Substitutions in a nanobody against a Vibrio GIY-YIG nuclease family protein

Target, a GIY-YIG nuclease family protein from Vibrio (possibly one domain of it): MIEVFKISKLSEARAIKCLPYDEYTYPYPIRLTCILQCTTNPNLIKVGRSYDLYERVKTINRQTQKWANLSFELKYVIRSNPVLENAFKLELRNNKHPLNSKIDGSEELYDISGYAWKRLSTLVRKVVSIQQHT

Starting nanobody, numbered sequentially along the chain like the target: EVQLQASGGGLVQPGGSLRLSCAASGITYPIESMSWYRQAPGKQREVVATIESDGSTNYQDSVEGRFTISRDMAKNTVYLQMNSLKPEDTAVYFCNAWIDGESLRNYWGQGTQVTVSS

Co-folded model of the target and the binder:
């Protein structure tokens, strides 16, 4: 079962607990997948994973504000086994922005303006639906 | 429990038409979107068309202009009108729904076979 959580404020992420470990992650829990959207450009998104999304988002924003003057909101958390970060990266492989090597996670920045389905919600649902049935 | 029942598949000649139906039952939370996917032998399952809760639609490039997704809100049913069918459209077609309850959850129906052959 893959669970998708729509996030309206960052504090909601604290209530979402990681799945327990499996044979591939023992002894560590399975990280949550996160989807962030730029506050000033809805076409810019970040894909990531973390055990603690509250702190991860704050860290991301400190770095992206410093080097790029961008801020991101957490929009979706996906709880799944396995983690789906790579499935999103594969779907968006042709939509990657160039790296800024001084920004942590800058290689995880995507521009969905050229993506065929155009909406973030549609992208998330498509990736998860395909993965849930494979 | 949510169940999706797809129907309307069959064998048709190139240039023909079919209409698929998908009825959702056990619905206790709002349906956020309904979609049709298809899977041809040896290929990955791919989205064909989506209809959102606000009525907006989206189509795979290869079917745009030929296929139409529609819904009957009172019956929780989605349809796919498939016109100008080509051999490339041969696949098992699956209904998919996203339902917004305590979390956003995805549900699949059983497939219905569409075969386009002369």

All structures and effects on binding described here were computed by prediction, and none was measured.

The first round changed E to P at position 102, in the nanobody's CDR3, and predicted affinity was higher than for the starting design. The glutamate had made no steady contact with the target, and the proline only grazed the target's F5. So small a contact hardly explained the gain. Proline restricts the backbone and may have steadied the loop where it approached the target's strand. This variant became the current lead.

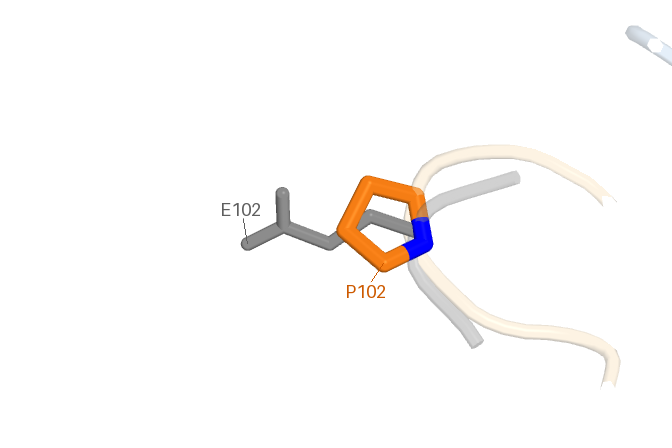
The E to P substitution at position 102, with the old side chain gray and the new one orange; target residues, blue in these close-ups, are too distant to be drawn here. Here and below, any dashes link polar atoms that lie close in one sampled model; the discussion ignores those that don't recur across predictions.

The second round combined S to L at position 56, in CDR2, with D to A at position 100, in CDR3. Predicted binding was improved. The serine had hydrogen-bonded to R119 in a target loop, whereas the leucine packed against that arginine, whose long aliphatic stem offers a surface for nonpolar groups. The alanine gave up the aspartate's salt bridge with target K6 and made no steady contact. Elsewhere, the nanobody's Y37 gained packing on target S129 and its W108 a hydrogen bond to target H133, while its N106 lost packing on S129. Neither substitution could be credited alone, but the salt bridge from position 100 was evidently dispensable in this combination. Both were carried forward.

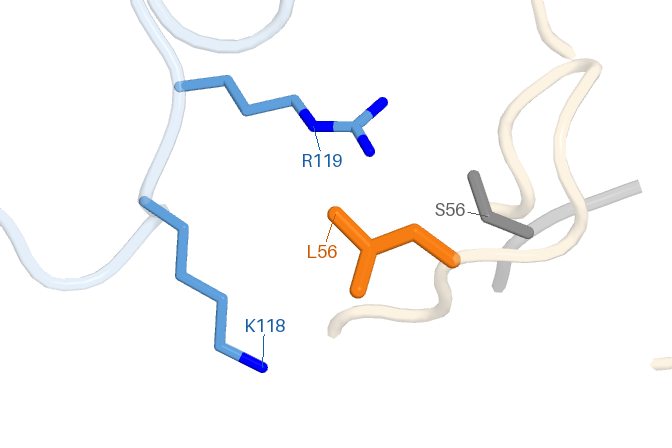
The S to L substitution at position 56, with target K118 and R119.

With N to A at position 106, in CDR3, the third round scored above the current lead in predicted affinity. The asparagine had hydrogen-bonded to Q132 on the target's helix, and the alanine only brushed S129 and Q132. The nanobody's N96, however, gained a hydrogen bond to target S129. A small side chain may have let the helix settle against neighboring nanobody residues, a fit worth more than the lost bond. The alanine was kept in the current lead.

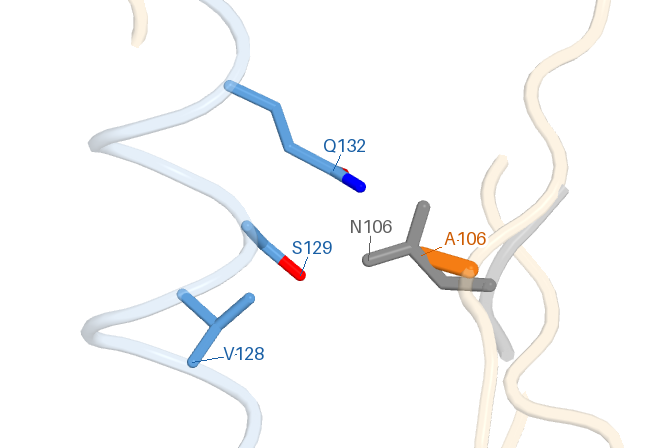
The N to A substitution at position 106, with target V128, S129 and Q132.

The fourth round changed A to R at position 106, and predicted affinity was far lower. The complex could no longer be modelled with confidence, so the arginine's contacts were unknown. The space beside target S129 and Q132 was probably ill suited to a long, charged side chain, and the alanine stayed.

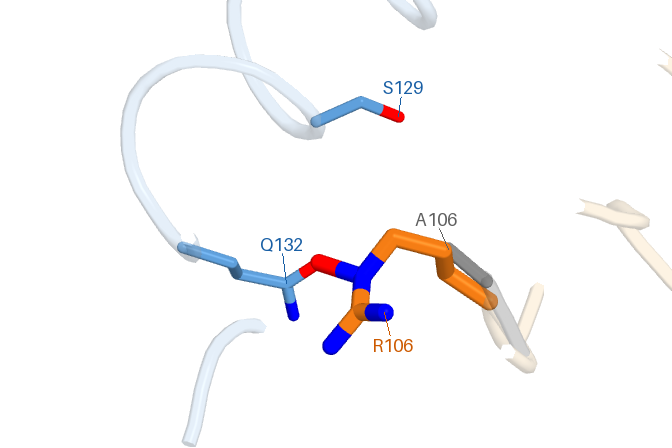
The A to R substitution at position 106, with target S129 and Q132.

In the fifth round, E to R at position 32, in CDR1, greatly reduced predicted binding. The glutamate had formed salt bridges with both K6 and R125 of the target, linking its strand and its helix. The variant had no reliable pose. Reversing the charge presumably replaced two attractions with repulsion, and the glutamate was retained.

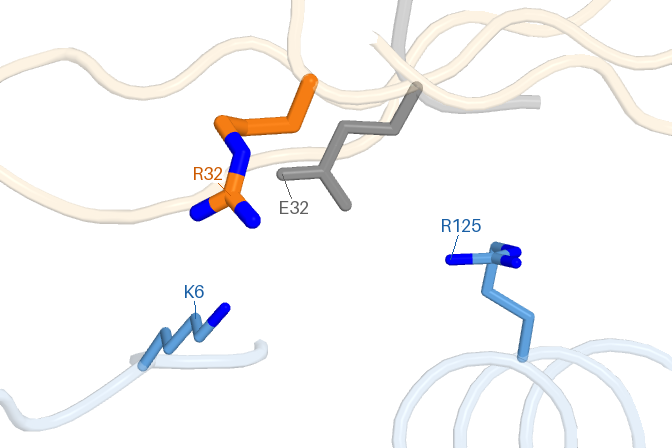
The E to R substitution at position 32, with target K6 and R125.

The sixth round, W to S at position 98 in CDR3, scored far below the current lead in predicted affinity. The tryptophan had packed against target V4, R125 and V128 and hydrogen-bonded to S129, a use of both its broad ring and its polar nitrogen. With serine, no dependable arrangement of the two proteins emerged. So short a side chain could hardly cover the same surface, and its introduction probably hollowed out the middle of the interface.

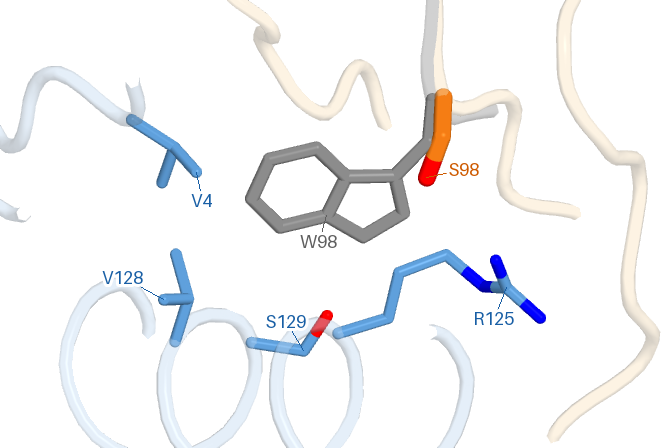
The W to S substitution at position 98, with target V4, R125, V128 and S129.

The seventh round introduced A to D at position 106. Predicted affinity was lower, and the substitution was not kept. The aspartate hydrogen-bonded to both S129 and Q132 of the target, and the nanobody's N58 gained packing on target K118. But nanobody Y37 lost its hydrogen bond and packing with S129, and nanobody S103 lost its packing on target F5. The new bonds seemed to come at the expense of the surrounding fit, perhaps with an added cost for shielding a charge from water. Asparagine, arginine and aspartate had now all fared worse than alanine here, consistent with a site that preferred a small side chain.

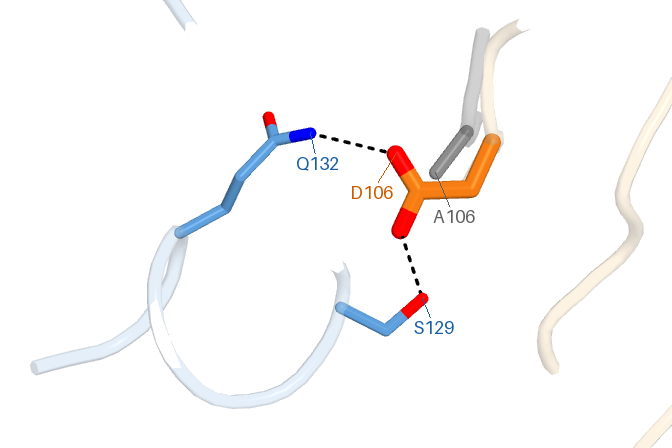
The A to D substitution at position 106, with target S129 and Q132.

The eighth round paired S to D at position 33, in CDR1, with Y to W at position 59, in CDR2, and predicted binding was sharply reduced. The aspartate still packed on target R125 and replaced the serine's hydrogen bond to it with a salt bridge. The tryptophan, like the tyrosine, had only a glancing contact with target W117. The nanobody's E52 also gained a salt bridge with target R119. These contacts looked favorable and did not explain the loss. One possibility was that a third acid crowded the nanobody's E32 and E52 around R125, but neither substitution was tested alone. Both were dropped.

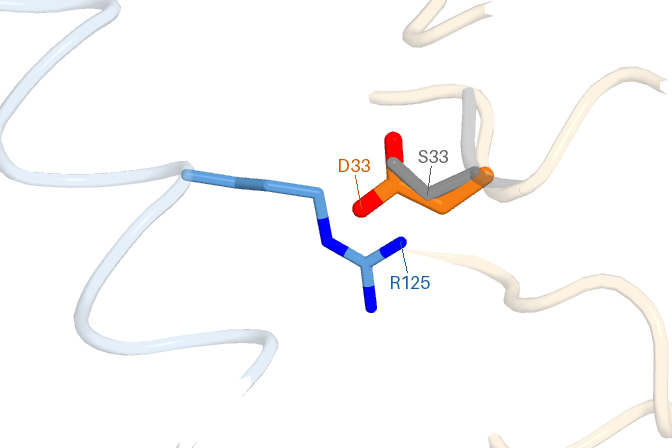
The S to D substitution at position 33, with target R125.

Predicted affinity was also far lower in the ninth round, which changed W to D at position 98. No trustworthy pose was obtained. Although an aspartate could in principle pair with target R125, it offered little to the nonpolar V4 and V128. Together with the serine result, this suggested that the tryptophan's large packing surface mattered and that a small polar group could not replace it.

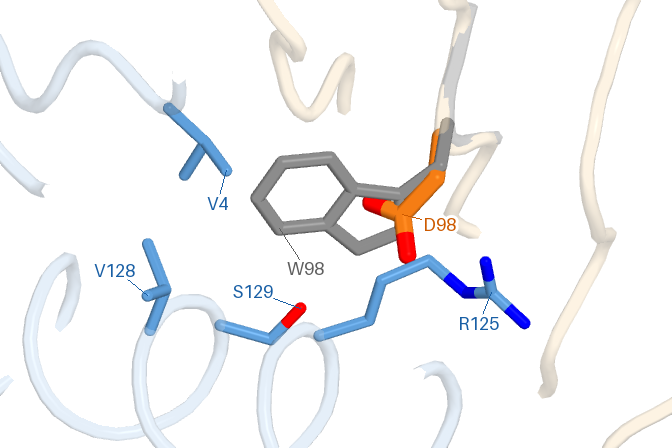
The W to D substitution at position 98, laid onto the earlier design's pose, with target V4, R125, V128 and S129.

In the tenth round, S to W at position 33 and E to Y at position 52, in CDR2, together put predicted binding far below that of the current lead. The serine had hydrogen-bonded to target R125, and the glutamate had formed a salt bridge with that arginine and a hydrogen bond with target T122. The variant could not be placed with confidence. Aromatic rings can stack on arginine, but here they removed a complementary charge and probably overfilled a close polar site. The share of each substitution was unknown.

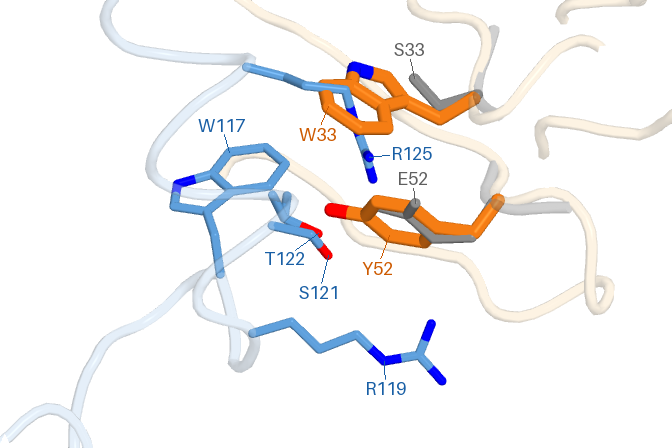
The E to Y substitution at position 52 and S to W at position 33, laid onto the earlier design's pose, with target W117, R119, S121, T122 and R125.

The eleventh round made two CDR2 substitutions, E to Q at position 52 and D to Q at position 54. Predicted affinity was much lower, and the binding mode became uncertain. The two acids had formed salt bridges with target R125 and R119, respectively. Glutamine can still hydrogen-bond and is close to glutamate in size, so the result pointed to a need for negative charge in this loop, without showing which acid mattered more.

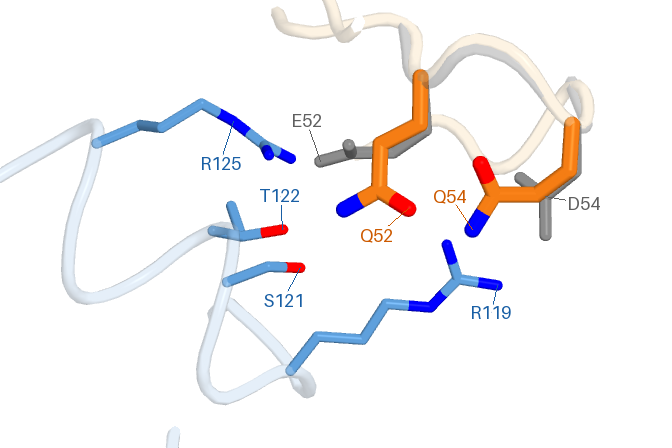
The E to Q substitution at position 52 and D to Q at position 54, laid onto the earlier design's pose, with target R119, S121, T122 and R125.

For the twelfth round, L to R at position 104 was combined with A to V at position 106, both in CDR3, and predicted binding was greatly reduced. The arginine kept the backbone hydrogen bond with target V4 but lost the leucine's packing on it, lying instead against the like-charged K6 of the target. The valine, like the alanine, only skimmed target S129 and Q132. The pose shifted, and the nanobody lost the salt bridge from E32 to target K6 and the hydrogen bonds from S33 to target R125 and from Y37 to target S129. Repulsion near K6 was a plausible cause, though the valine's extra bulk may have contributed.

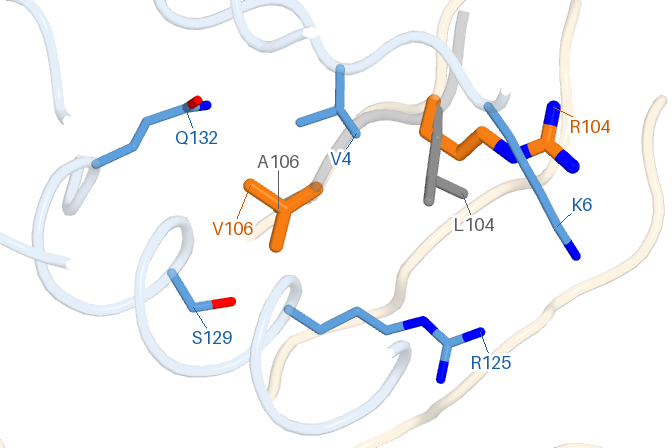
The L to R substitution at position 104 and A to V at position 106, with target V4, K6, R125, S129 and Q132.

The thirteenth round changed L to F at position 56 and R to H at position 105, in CDR3. Predicted binding was essentially unchanged. The phenylalanine packed on target K118 as well as R119, and the histidine packed on target M1 as the arginine had. The nanobody's E52 gained a salt bridge with target R119, and its N58 and Q60 gained contacts with target W117. The additional contacts brought no net benefit. Both positions appeared to tolerate rings, unless opposite effects had cancelled, and the current lead was retained.

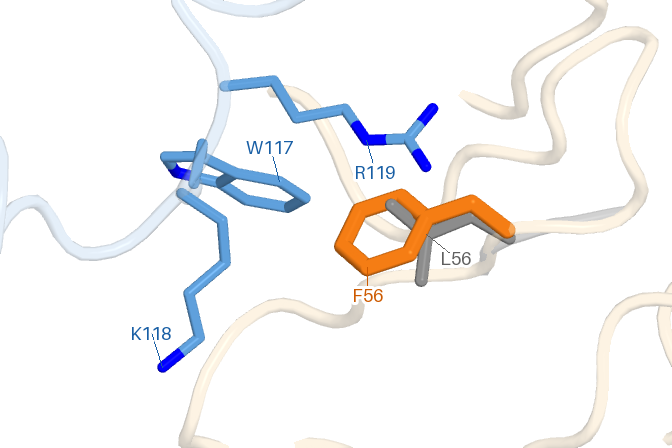
The L to F substitution at position 56, with target W117, K118 and R119.

In the fourteenth round, D to E at position 54 and S to D at position 103, in CDR3, gave a far lower predicted affinity and no well-defined complex. The first substitution preserved the charge that had paired with target R119 but lengthened the side chain. The second put an acid where serine had packed on target F5, close to the target's acidic E3. Either a disturbed salt bridge or repulsion at the strand could have been responsible.

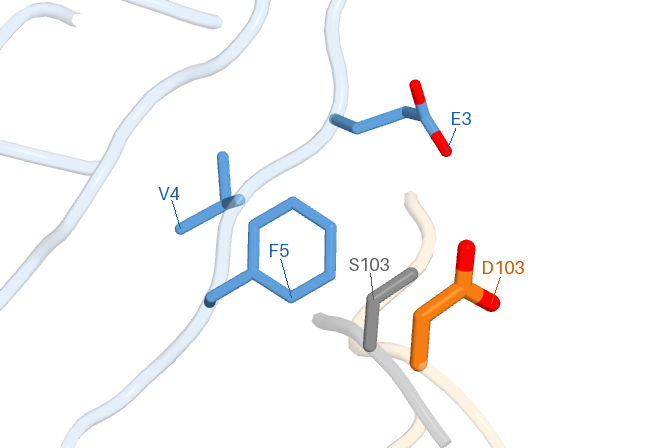
The S to D substitution at position 103, with target E3, V4 and F5.

The fifteenth round joined L to R at position 56 with S to D at position 103, and it too scored far below the current lead in predicted affinity. Packing on target R119 and F5 was preserved, but each new side chain sat near a like charge: the arginine beside target R119, and the aspartate beside target E3. Two large losses now shared the aspartate at position 103, which cast suspicion on it, although it was never tested alone.

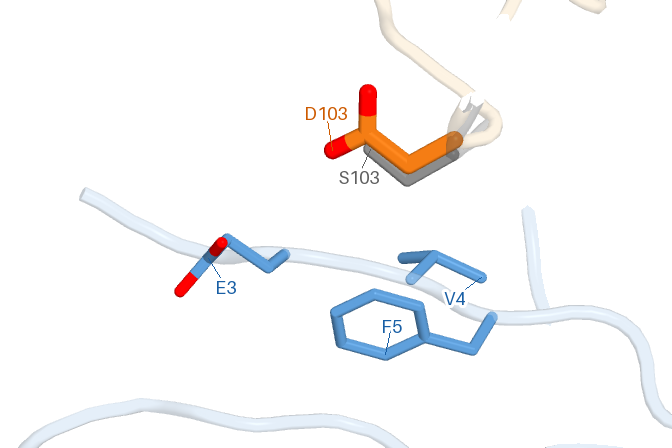
The S to D substitution at position 103, with target E3, V4 and F5.

Combining S to W at position 103 with A to R at position 106, the sixteenth round strongly reduced predicted binding. The serine's packing on target F5 and the alanine's light contact with the helix gave way to a complex too uncertain to interpret. The arginine had already caused a large loss by itself, so this round said little about whether tryptophan could fit beside F5.

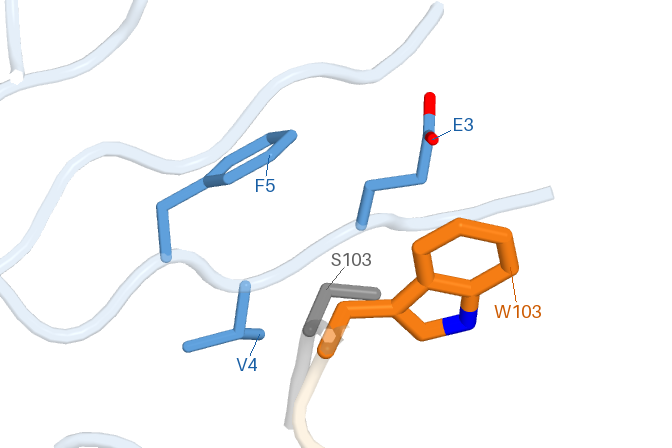
The S to W substitution at position 103, with target E3, V4 and F5.

The seventeenth round changed Y to R at position 59, and predicted affinity stayed about the same. Both side chains made only marginal contact with target W117, and the nanobody's N58 gained a hydrogen bond to the backbone of target A116. Tolerance of so different a residue suggested that position 59 lay at the fringe of the interface. The substitution was not adopted.

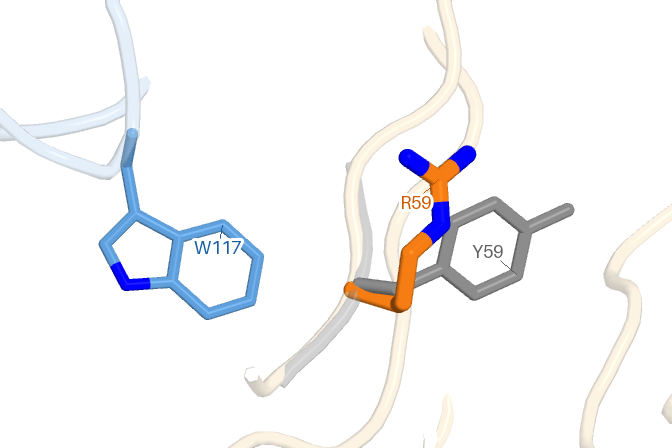
The Y to R substitution at position 59, with target W117.

The best design overall was the one reached in the third round, carrying S to L at position 56, D to A at position 100, E to P at position 102 and N to A at position 106. Its predicted affinity was far higher than that of the starting nanobody, although its interface was modelled with only moderate confidence.

Final nanobody: EVQLQASGGGLVQPGGSLRLSCAASGITYPIESMSWYRQAPGKQREVVATIESDGLTNYQDSVEGRFTISRDMAKNTVYLQMNSLKPEDTAVYFCNAWIAGPSLRAYWGQGTQVTVSS

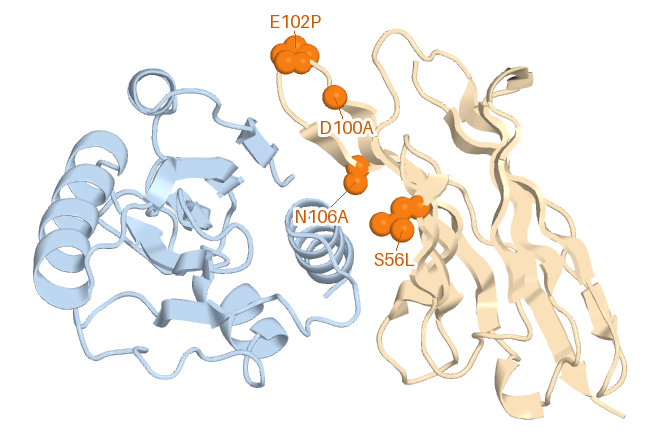
The whole final complex, with the target pale blue, the nanobody pale orange and the side chains that differ from the start shown as orange spheres.

Against this target, the predictions favored a large aromatic side chain surrounded by well-placed acids. The clearest requirements were the nanobody's W98, packed on target V4, R125 and V128, and its E32, paired with target K6 and R125. Evidence from paired substitutions also supported keeping nanobody E52 and D54 opposite target R125 and R119, a small neutral serine at position 33, and a nonpolar L104 against target V4. Leucine or phenylalanine at position 56 suited target R119, and proline at position 102 was preferred to glutamate. Alanine was the best residue tried at position 106, where the nearby Y37, N96 and W108 of the nanobody engaged the target's helix around S129 to H133. Positions 59 and 105 appeared more permissive.

The predictions disfavored small polar replacements for W98, larger or charged residues at position 106, and loss of negative charge in CDR1 and CDR2. They also argued against positive charges facing target K6, R119 or R125 and, less certainly, an acid near target E3. Extra hydrogen bonds or salt bridges did not by themselves improve predicted binding, and the favored side chains were those that matched the local charge and left room for their neighbors' contacts.